Designing a minibinder against prefoldin subunit 4

Charged side chains are costly to pull out of water, while oily ones need a close fit. A site on prefoldin subunit 4 from Chloropicon mixes both kinds, and a 63-residue helical minibinder has to accommodate them together. All structures and binding outcomes here are computed, not measured.

Target: MPSAPNAPQVTKEDQDQINAFGRLNNHYHEIQGKIKAKKKYSEDLEDASNELMLADGDIVKYSYGFVFVHMSEDTAEEKLTAAQEEVDQDITALEGELQDIRKNMDGLKTTLYSKFGNTINLEEE

Starting binder: SPELERAIRQVRQYIRQLKGARGRVNRRIARAGDRADVFIDVRDVINEKISQAERLLRELLAQ

The two are predicted to dock like this:
Amino acid sequence: MPSAPNAPQVTKEDQDQINAFGRLNNHYHEIQGKIKAKKKYSEDLEDASNELMLADGDIVKYSYGFVFVHMSEDTAEEKLTAAQEEVDQDITALEGELQDIRKNMDGLKTTLYSKFGNTINLEEE
Amino acid sequence: SPELERAIRQVRQYIRQLKGARGRVNRRIARAGDRADVFIDVRDVINEKISQAERLLRELLAQ
């Protein structure tokens, strides 16, 4: 059998790590986009809650039986509160995912650059 | 009577404010896509308040 070269060869494991870094980088940007969208949705929920509170004006002084539909209003307030809690939990979870992806990407960078130095370039943005 | 005219102005102002709020909620519905249901519930509440205020205005104008 011919002797292996003295210089390091790109193994299947090395190629798998390079490919994994690329997938993690794509996932990192996807998660950033999700966080941005969820933060905008959270702002819209807060604004809608404020609109509902402003619509609670008191016009009862000339009301001959003006009655709020409490069931409908209470339901809308409950749905807003539940949606606000859910989106806040979603954002927190996504931020944790982003942190984990960054950690894994940094680990792969350290491993691959230790082996290959400047012969590789891992694109992140 | 001055009191009635004041009440009419106040109810008209309230209706204008509700319609403004509805417009702002409608813009959120338009961009919410498949997550619009909670904003539609808010709009339904605002629409009911508009209907109630418009009934009151008709009663005041009939005085």

Each mutant is compared with its parent, the best design so far. Substitutions are in the binder, and the residues they contact are the target's.

1. Glu3, in the binder's first helix, has no steady partner; Phe39, in the second, rests against target Tyr41, Asp44, Leu45 and Ala48. True or false: p.Glu3Trp + p.Phe39His strengthens predicted binding? Result: false, it gets far weaker. No reliable complex emerges, and either substitution could be responsible.

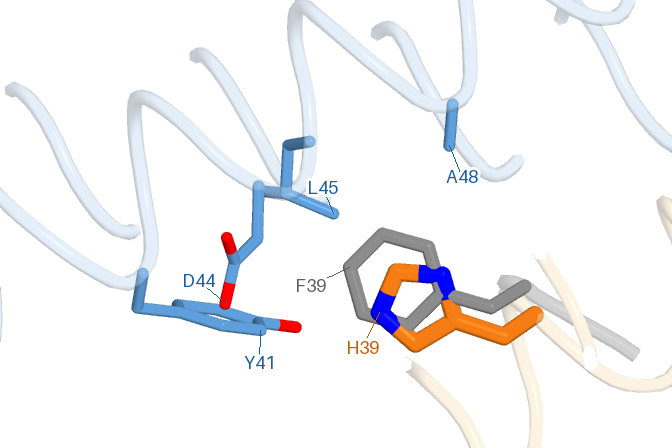
The p.Phe39His substitution beside target Tyr41, Asp44, Leu45 and Ala48, with the old side chain gray, the new orange and the target blue. Throughout, dashed lines are the polar contacts of just the one model drawn; the text counts only contacts that most of the models share.

2. Arg24, in the first helix, forms a salt bridge with Glu51. Does p.Arg24Leu weaken or strengthen the modelled association? Result: neither. Leucine still touches Glu51, and binder Arg28 picks up a bridge to it, perhaps compensating.

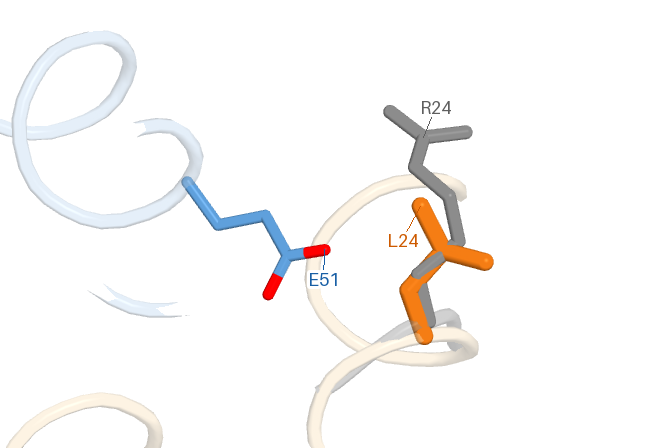
The p.Arg24Leu substitution with target Glu51.

3. First-helix Tyr14 hydrogen-bonds to the backbone of Ala55 and Gly57; loop residue Arg35 touches target Tyr41 near the like-charged Lys38. Does p.Tyr14Phe + p.Arg35Ser retain less predicted affinity? Result: no, about the same. Phenylalanine trades the hydrogen bonds for packing on Ala55, Gly57 and Phe68, while serine keeps the tyrosine contact without the repulsion. Losses and gains may cancel.

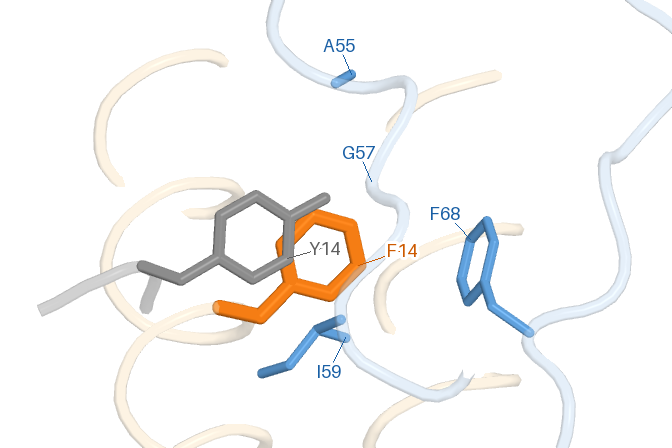
The p.Tyr14Phe substitution with target Ala55, Gly57, Ile59 and Phe68.

4. Arg35 sits near Lys38, and second-helix Asp41 pairs with Lys79. True or false: p.Arg35Gln + p.Asp41Tyr strengthens predicted binding? Result: true, and this mutant becomes the parent. Glutamine stays against target Tyr41, while the binder's new tyrosine lies across Thr75, Ala76 and Lys79. Reduced repulsion, broader packing or both could explain the gain.

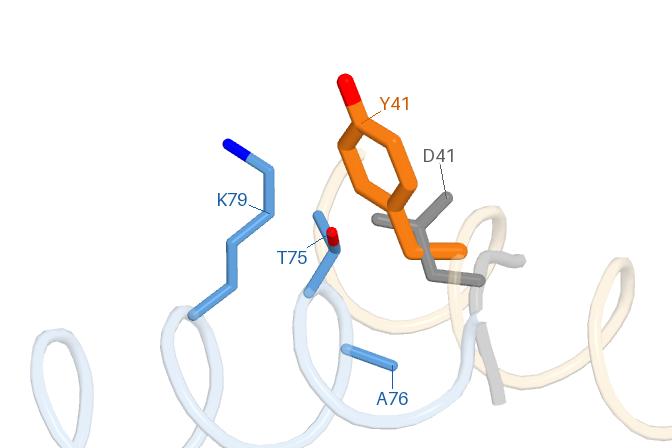
The p.Asp41Tyr substitution with target Thr75, Ala76 and Lys79.

5. First-helix Gln10 touches Tyr62; second-helix Lys49 touches Ala55 and bridges to Glu73. Does p.Gln10Glu + p.Lys49Arg weaken or strengthen the modelled association? Result: it weakens it. Glutamate keeps the Tyr62 contact, while arginine leaves Glu73 for Asp56 and hydrogen-bonds to the Ala55 backbone. These contacts do not explain the loss.

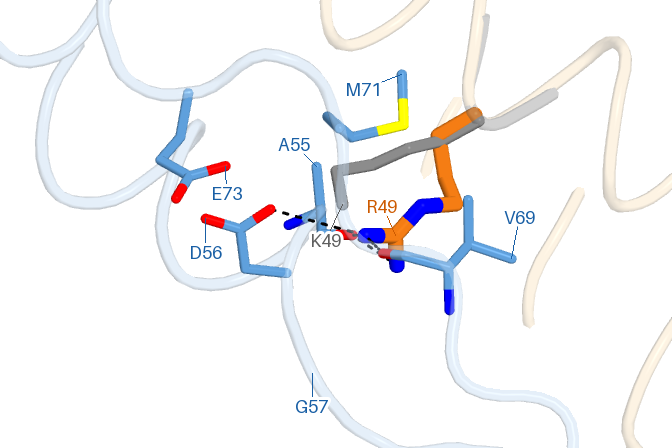
The p.Lys49Arg substitution with target Ala55, Asp56 and Glu73.

6. Phe39 covers the patch around Leu45, and nearby Val42 meets Leu80. Does p.Phe39Gln + p.Val42Met retain less predicted affinity? Result: yes, far less, with no dependable docking arrangement. A polar amide may suit the patch poorly, though methionine could also crowd the interface.

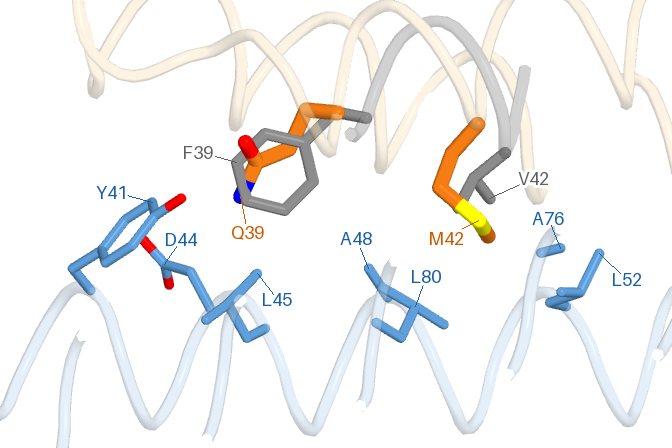
The p.Phe39Gln + p.Val42Met pair with target Tyr41, Leu45, Ala48 and Leu80.

7. Binder Tyr41 covers Thr75, Ala76 and Lys79, while Lys49 pairs with Glu73. True or false: p.Tyr41Glu + p.Lys49Ala strengthens predicted binding? Result: false, it is essentially unchanged. Glutamate bridges to Lys79, and alanine keeps only the Ala55 contact. One salt bridge might be replacing another.

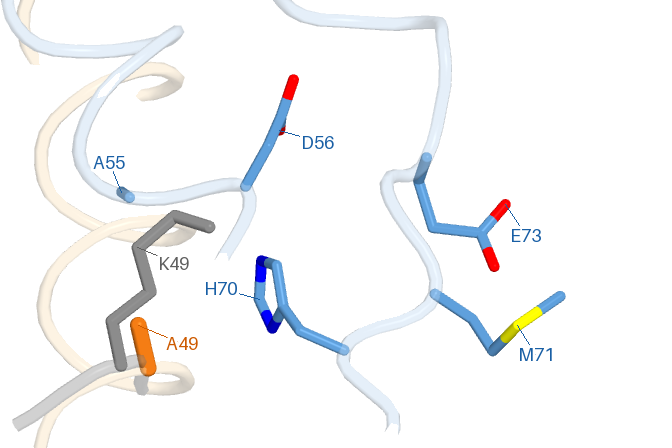
The p.Lys49Ala substitution with target Ala55, Asp56 and Glu73.

8. Binder Tyr41, lying over Thr75, Ala76 and Lys79, now changes alone. Does p.Tyr41Glu weaken or strengthen the modelled association? Result: neither. Glutamate touches Ala76 and bridges to Lys79, apparently matching the ring's contribution. Since the previous mutant fares similarly, the Lys49 bridge seems dispensable.

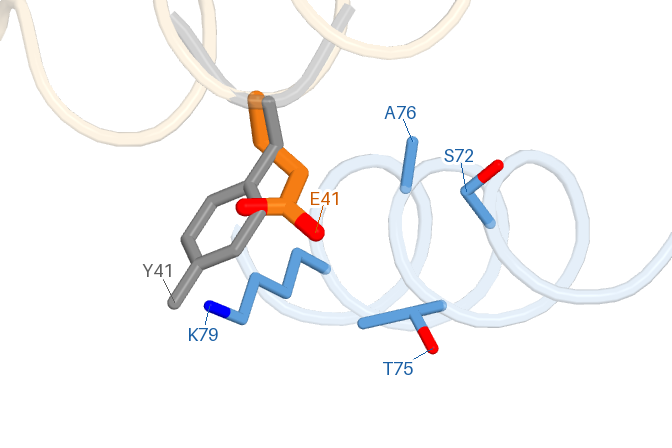
The p.Tyr41Glu substitution with target Thr75, Ala76 and Lys79.

9. Gln10 touches Tyr62, and Phe39 sits against Leu45 and its neighbours. Does p.Gln10Pro + p.Phe39Gln retain less predicted affinity? Result: yes, far less, and the binder finds no convincing placement. Proline may disrupt the first helix, but losing Phe39 is a recurring suspect.

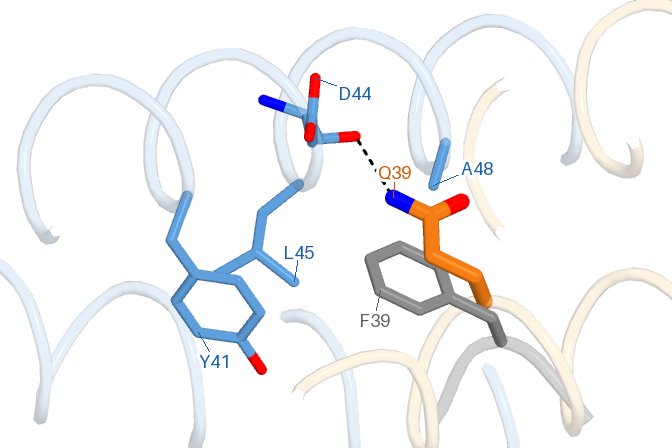
The p.Phe39Gln substitution with target Tyr41, Asp44, Leu45 and Ala48.

10. Gln35 touches target Tyr41, while the binder's own Tyr41 spans Thr75, Ala76 and Lys79. True or false: p.Gln35Arg + p.Tyr41Pro strengthens predicted binding? Result: false, it gets weaker. Arginine returns positive charge beside Lys38, and proline loses Thr75 and may strain the helix. Either could account for the decline.

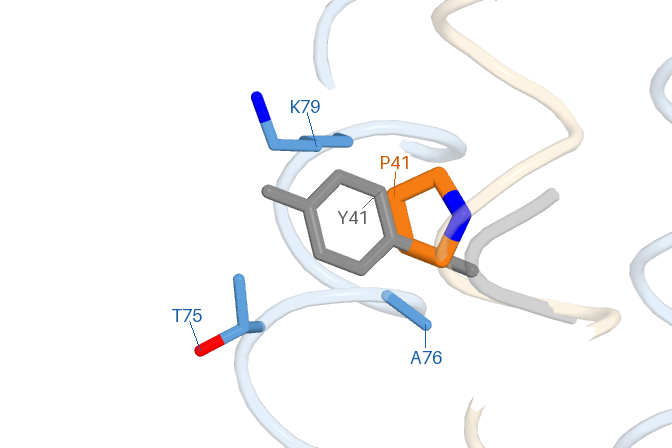
The p.Tyr41Pro substitution with target Thr75, Ala76 and Lys79.

11. First-helix Ala21 touches Glu51; Phe39 contacts target Tyr41, Asp44, Leu45 and Ala48. Does p.Ala21Leu + p.Phe39Met weaken or strengthen the modelled association? Result: it weakens it greatly. Leucine adds Leu54 and Ala55, but methionine loses Leu45 and Ala48. Leucine's role is not isolated, yet oiliness alone seems insufficient at position 39.

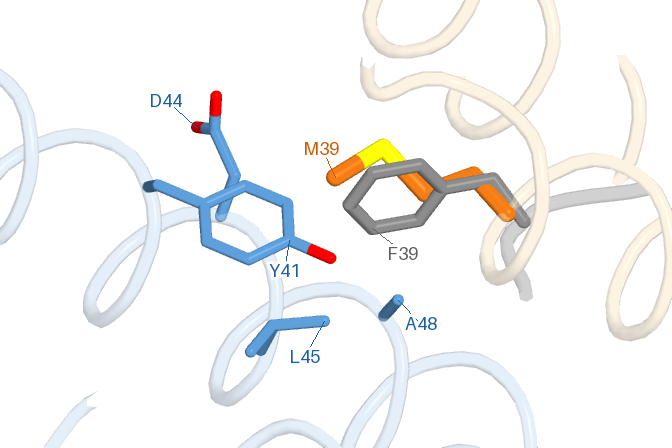
The p.Phe39Met substitution with target Tyr41, Asp44, Leu45 and Ala48.

12. Phe39, seated against Leu45 and Ala48, changes by itself. Does p.Phe39His retain less predicted affinity? Result: yes, far less. This one substitution is enough to leave no trustworthy complex, probably because a smaller, polar ring covers the hydrophobic patch poorly.

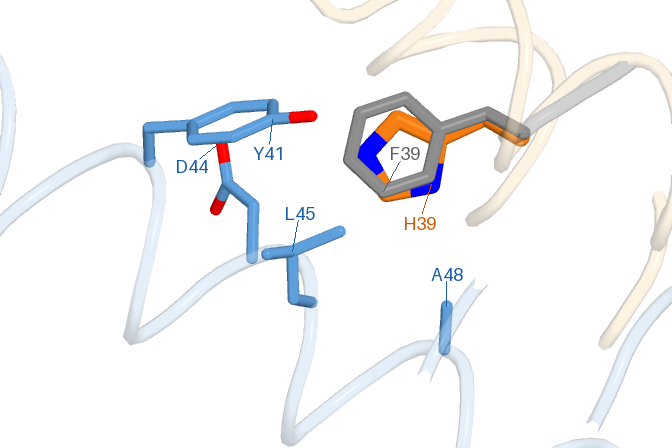
The p.Phe39His variant laid onto the earlier design's pose, with target Tyr41, Asp44, Leu45 and Ala48.

13. First-helix Arg28 forms salt bridges with Asp44 and Asp47. True or false: p.Arg28Met strengthens predicted binding? Result: true, and this mutant is the new parent. Methionine touches both aspartates and reaches Ala48, while binder Arg31 gains contact with Lys40. Extending the nonpolar packing beside Phe39 plausibly outweighs the bridges, which compete with water.

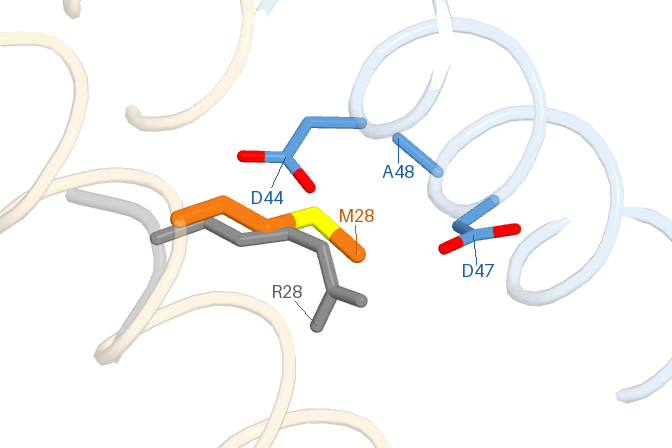
The p.Arg28Met substitution with target Asp44, Asp47 and Ala48.

14. Terminal Ser1 grazes Tyr64, and Arg24 pairs with Glu51. Does p.Ser1Thr + p.Arg24Lys weaken or strengthen the modelled association? Result: neither. Threonine has no lasting contact, and lysine preserves the bridge, as expected of a conservative exchange.

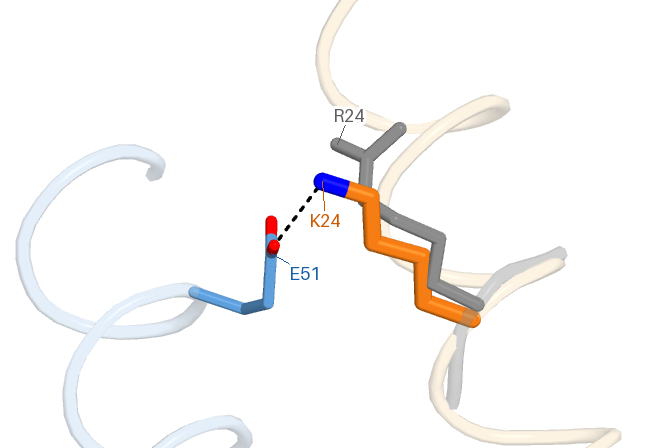
The p.Arg24Lys substitution with target Glu51.

15. Late in the second helix, Leu56 rests on Phe66, which Glu59 only brushes. Does p.Leu56Met + p.Glu59Asp retain less predicted affinity? Result: no, about the same. Methionine also reaches Phe68, and aspartate makes no steady contact. This edge appears tolerant of similar side chains.

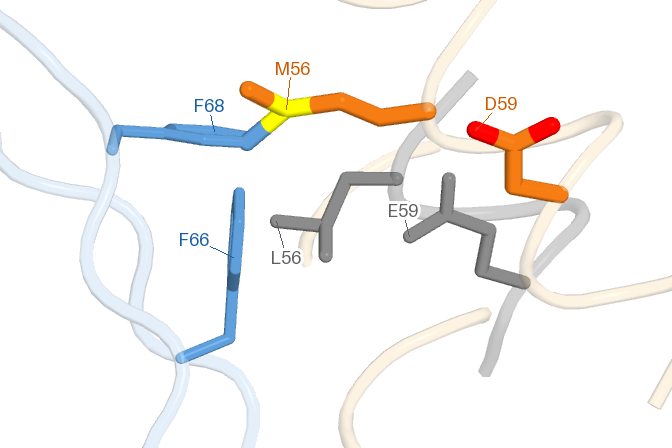
The p.Leu56Met + p.Glu59Asp pair with target Phe66 and Phe68.

16. Glu3 lacks a regular partner, while Arg24 bridges to Glu51. True or false: p.Glu3Arg + p.Arg24Gln strengthens predicted binding? Result: false, it is essentially unchanged. Arginine skims Ser63 and Tyr64, and glutamine touches Glu51 without a bridge. As with leucine, position 24 seems not to need a charge.

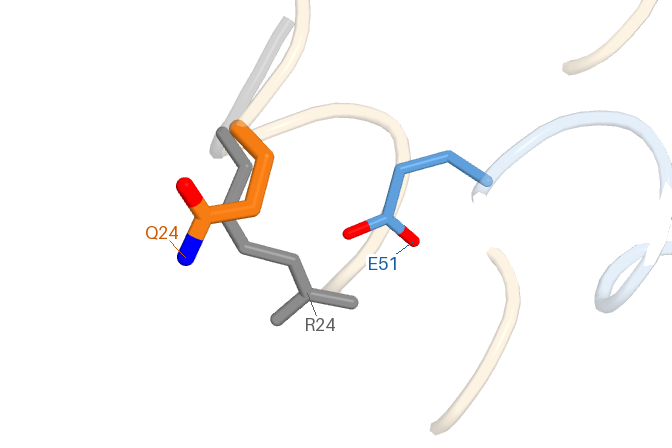
The p.Arg24Gln substitution with target Glu51.

17. Phe39 occupies the Leu45 patch; Lys49 touches Ala55 and pairs with Glu73. Does p.Phe39Trp + p.Lys49Gly weaken or strengthen the modelled association? Result: it weakens it greatly, leaving no credible bound arrangement. Tryptophan may be too bulky, and glycine may loosen the helix.

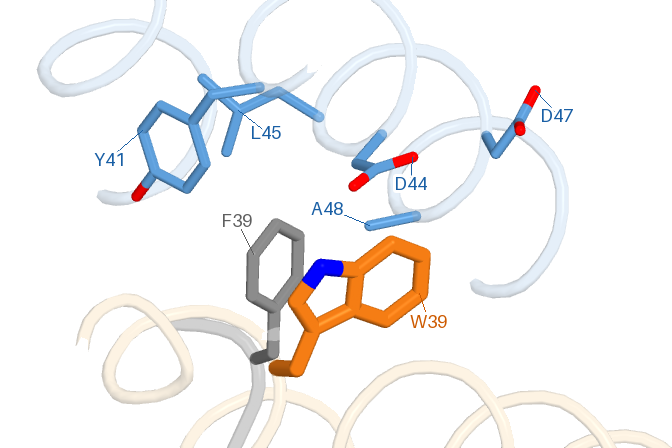
The p.Phe39Trp substitution with target Tyr41, Asp44, Leu45, Asp47 and Ala48.

18. First-helix Leu4 touches Tyr64; Val38, near the start of the second helix, contacts Lys79 and Leu80. Does p.Leu4Phe + p.Val38Pro retain less predicted affinity? Result: no, it holds more, and the mutant is kept. Phenylalanine has no stable contact, while proline adds Leu45 and Ala83. Binder Gln10 also gains a hydrogen bond to Tyr64, as does the Gln35 backbone to target Tyr41. Proline, often comfortable in a helix's first turn, is a plausible contributor, though it is never tested alone.

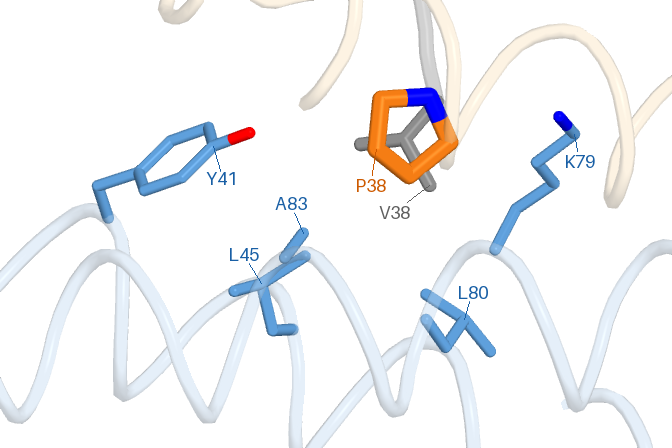
The p.Val38Pro substitution with target Tyr41, Leu45, Lys79, Leu80 and Ala83.

The best design carries p.Leu4Phe + p.Arg28Met + p.Arg35Gln + p.Val38Pro + p.Asp41Tyr. It is predicted to bind far better than the starting binder, through a confidently modelled interface.

Final binder: SPEFERAIRQVRQYIRQLKGARGRVNRMIARAGDQADPFIYVRDVINEKISQAERLLRELLAQ

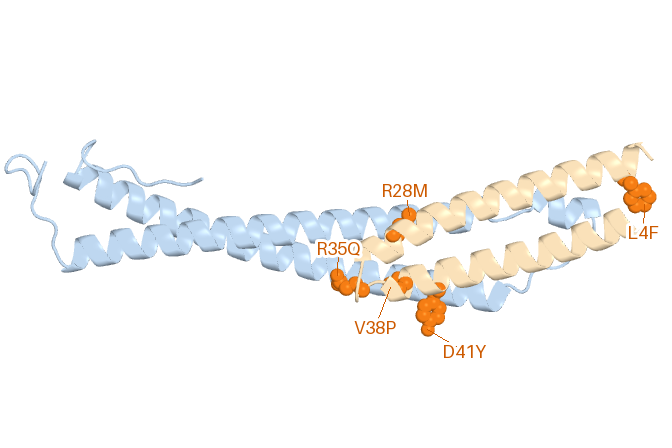
The final complex, with the target pale blue, the binder pale orange and the changed side chains as orange spheres.

What does this target want? The predictions favor phenylalanine at binder position 39 above all, against target Tyr41, Asp44, Leu45 and Ala48. Every mutant replacing it fares far worse. Around it they favor nonpolar packing, with methionine at 28 reaching Ala48 and, less certainly, proline at 38 between Leu45 and Leu80. Binder Val42 and Val45 continue this surface over Leu52, and Tyr14 anchors against the target's Gly57 and Phe68.

Position 41 accepts tyrosine or glutamate against Lys79, and neutral glutamine suits position 35. The salt bridges from positions 24 and 49 appear optional. Besides leaving Phe39 alone, the predictions suggest avoiding positive charge near target Lys38 and proline deeper within the helices, although both cautions rest on paired substitutions.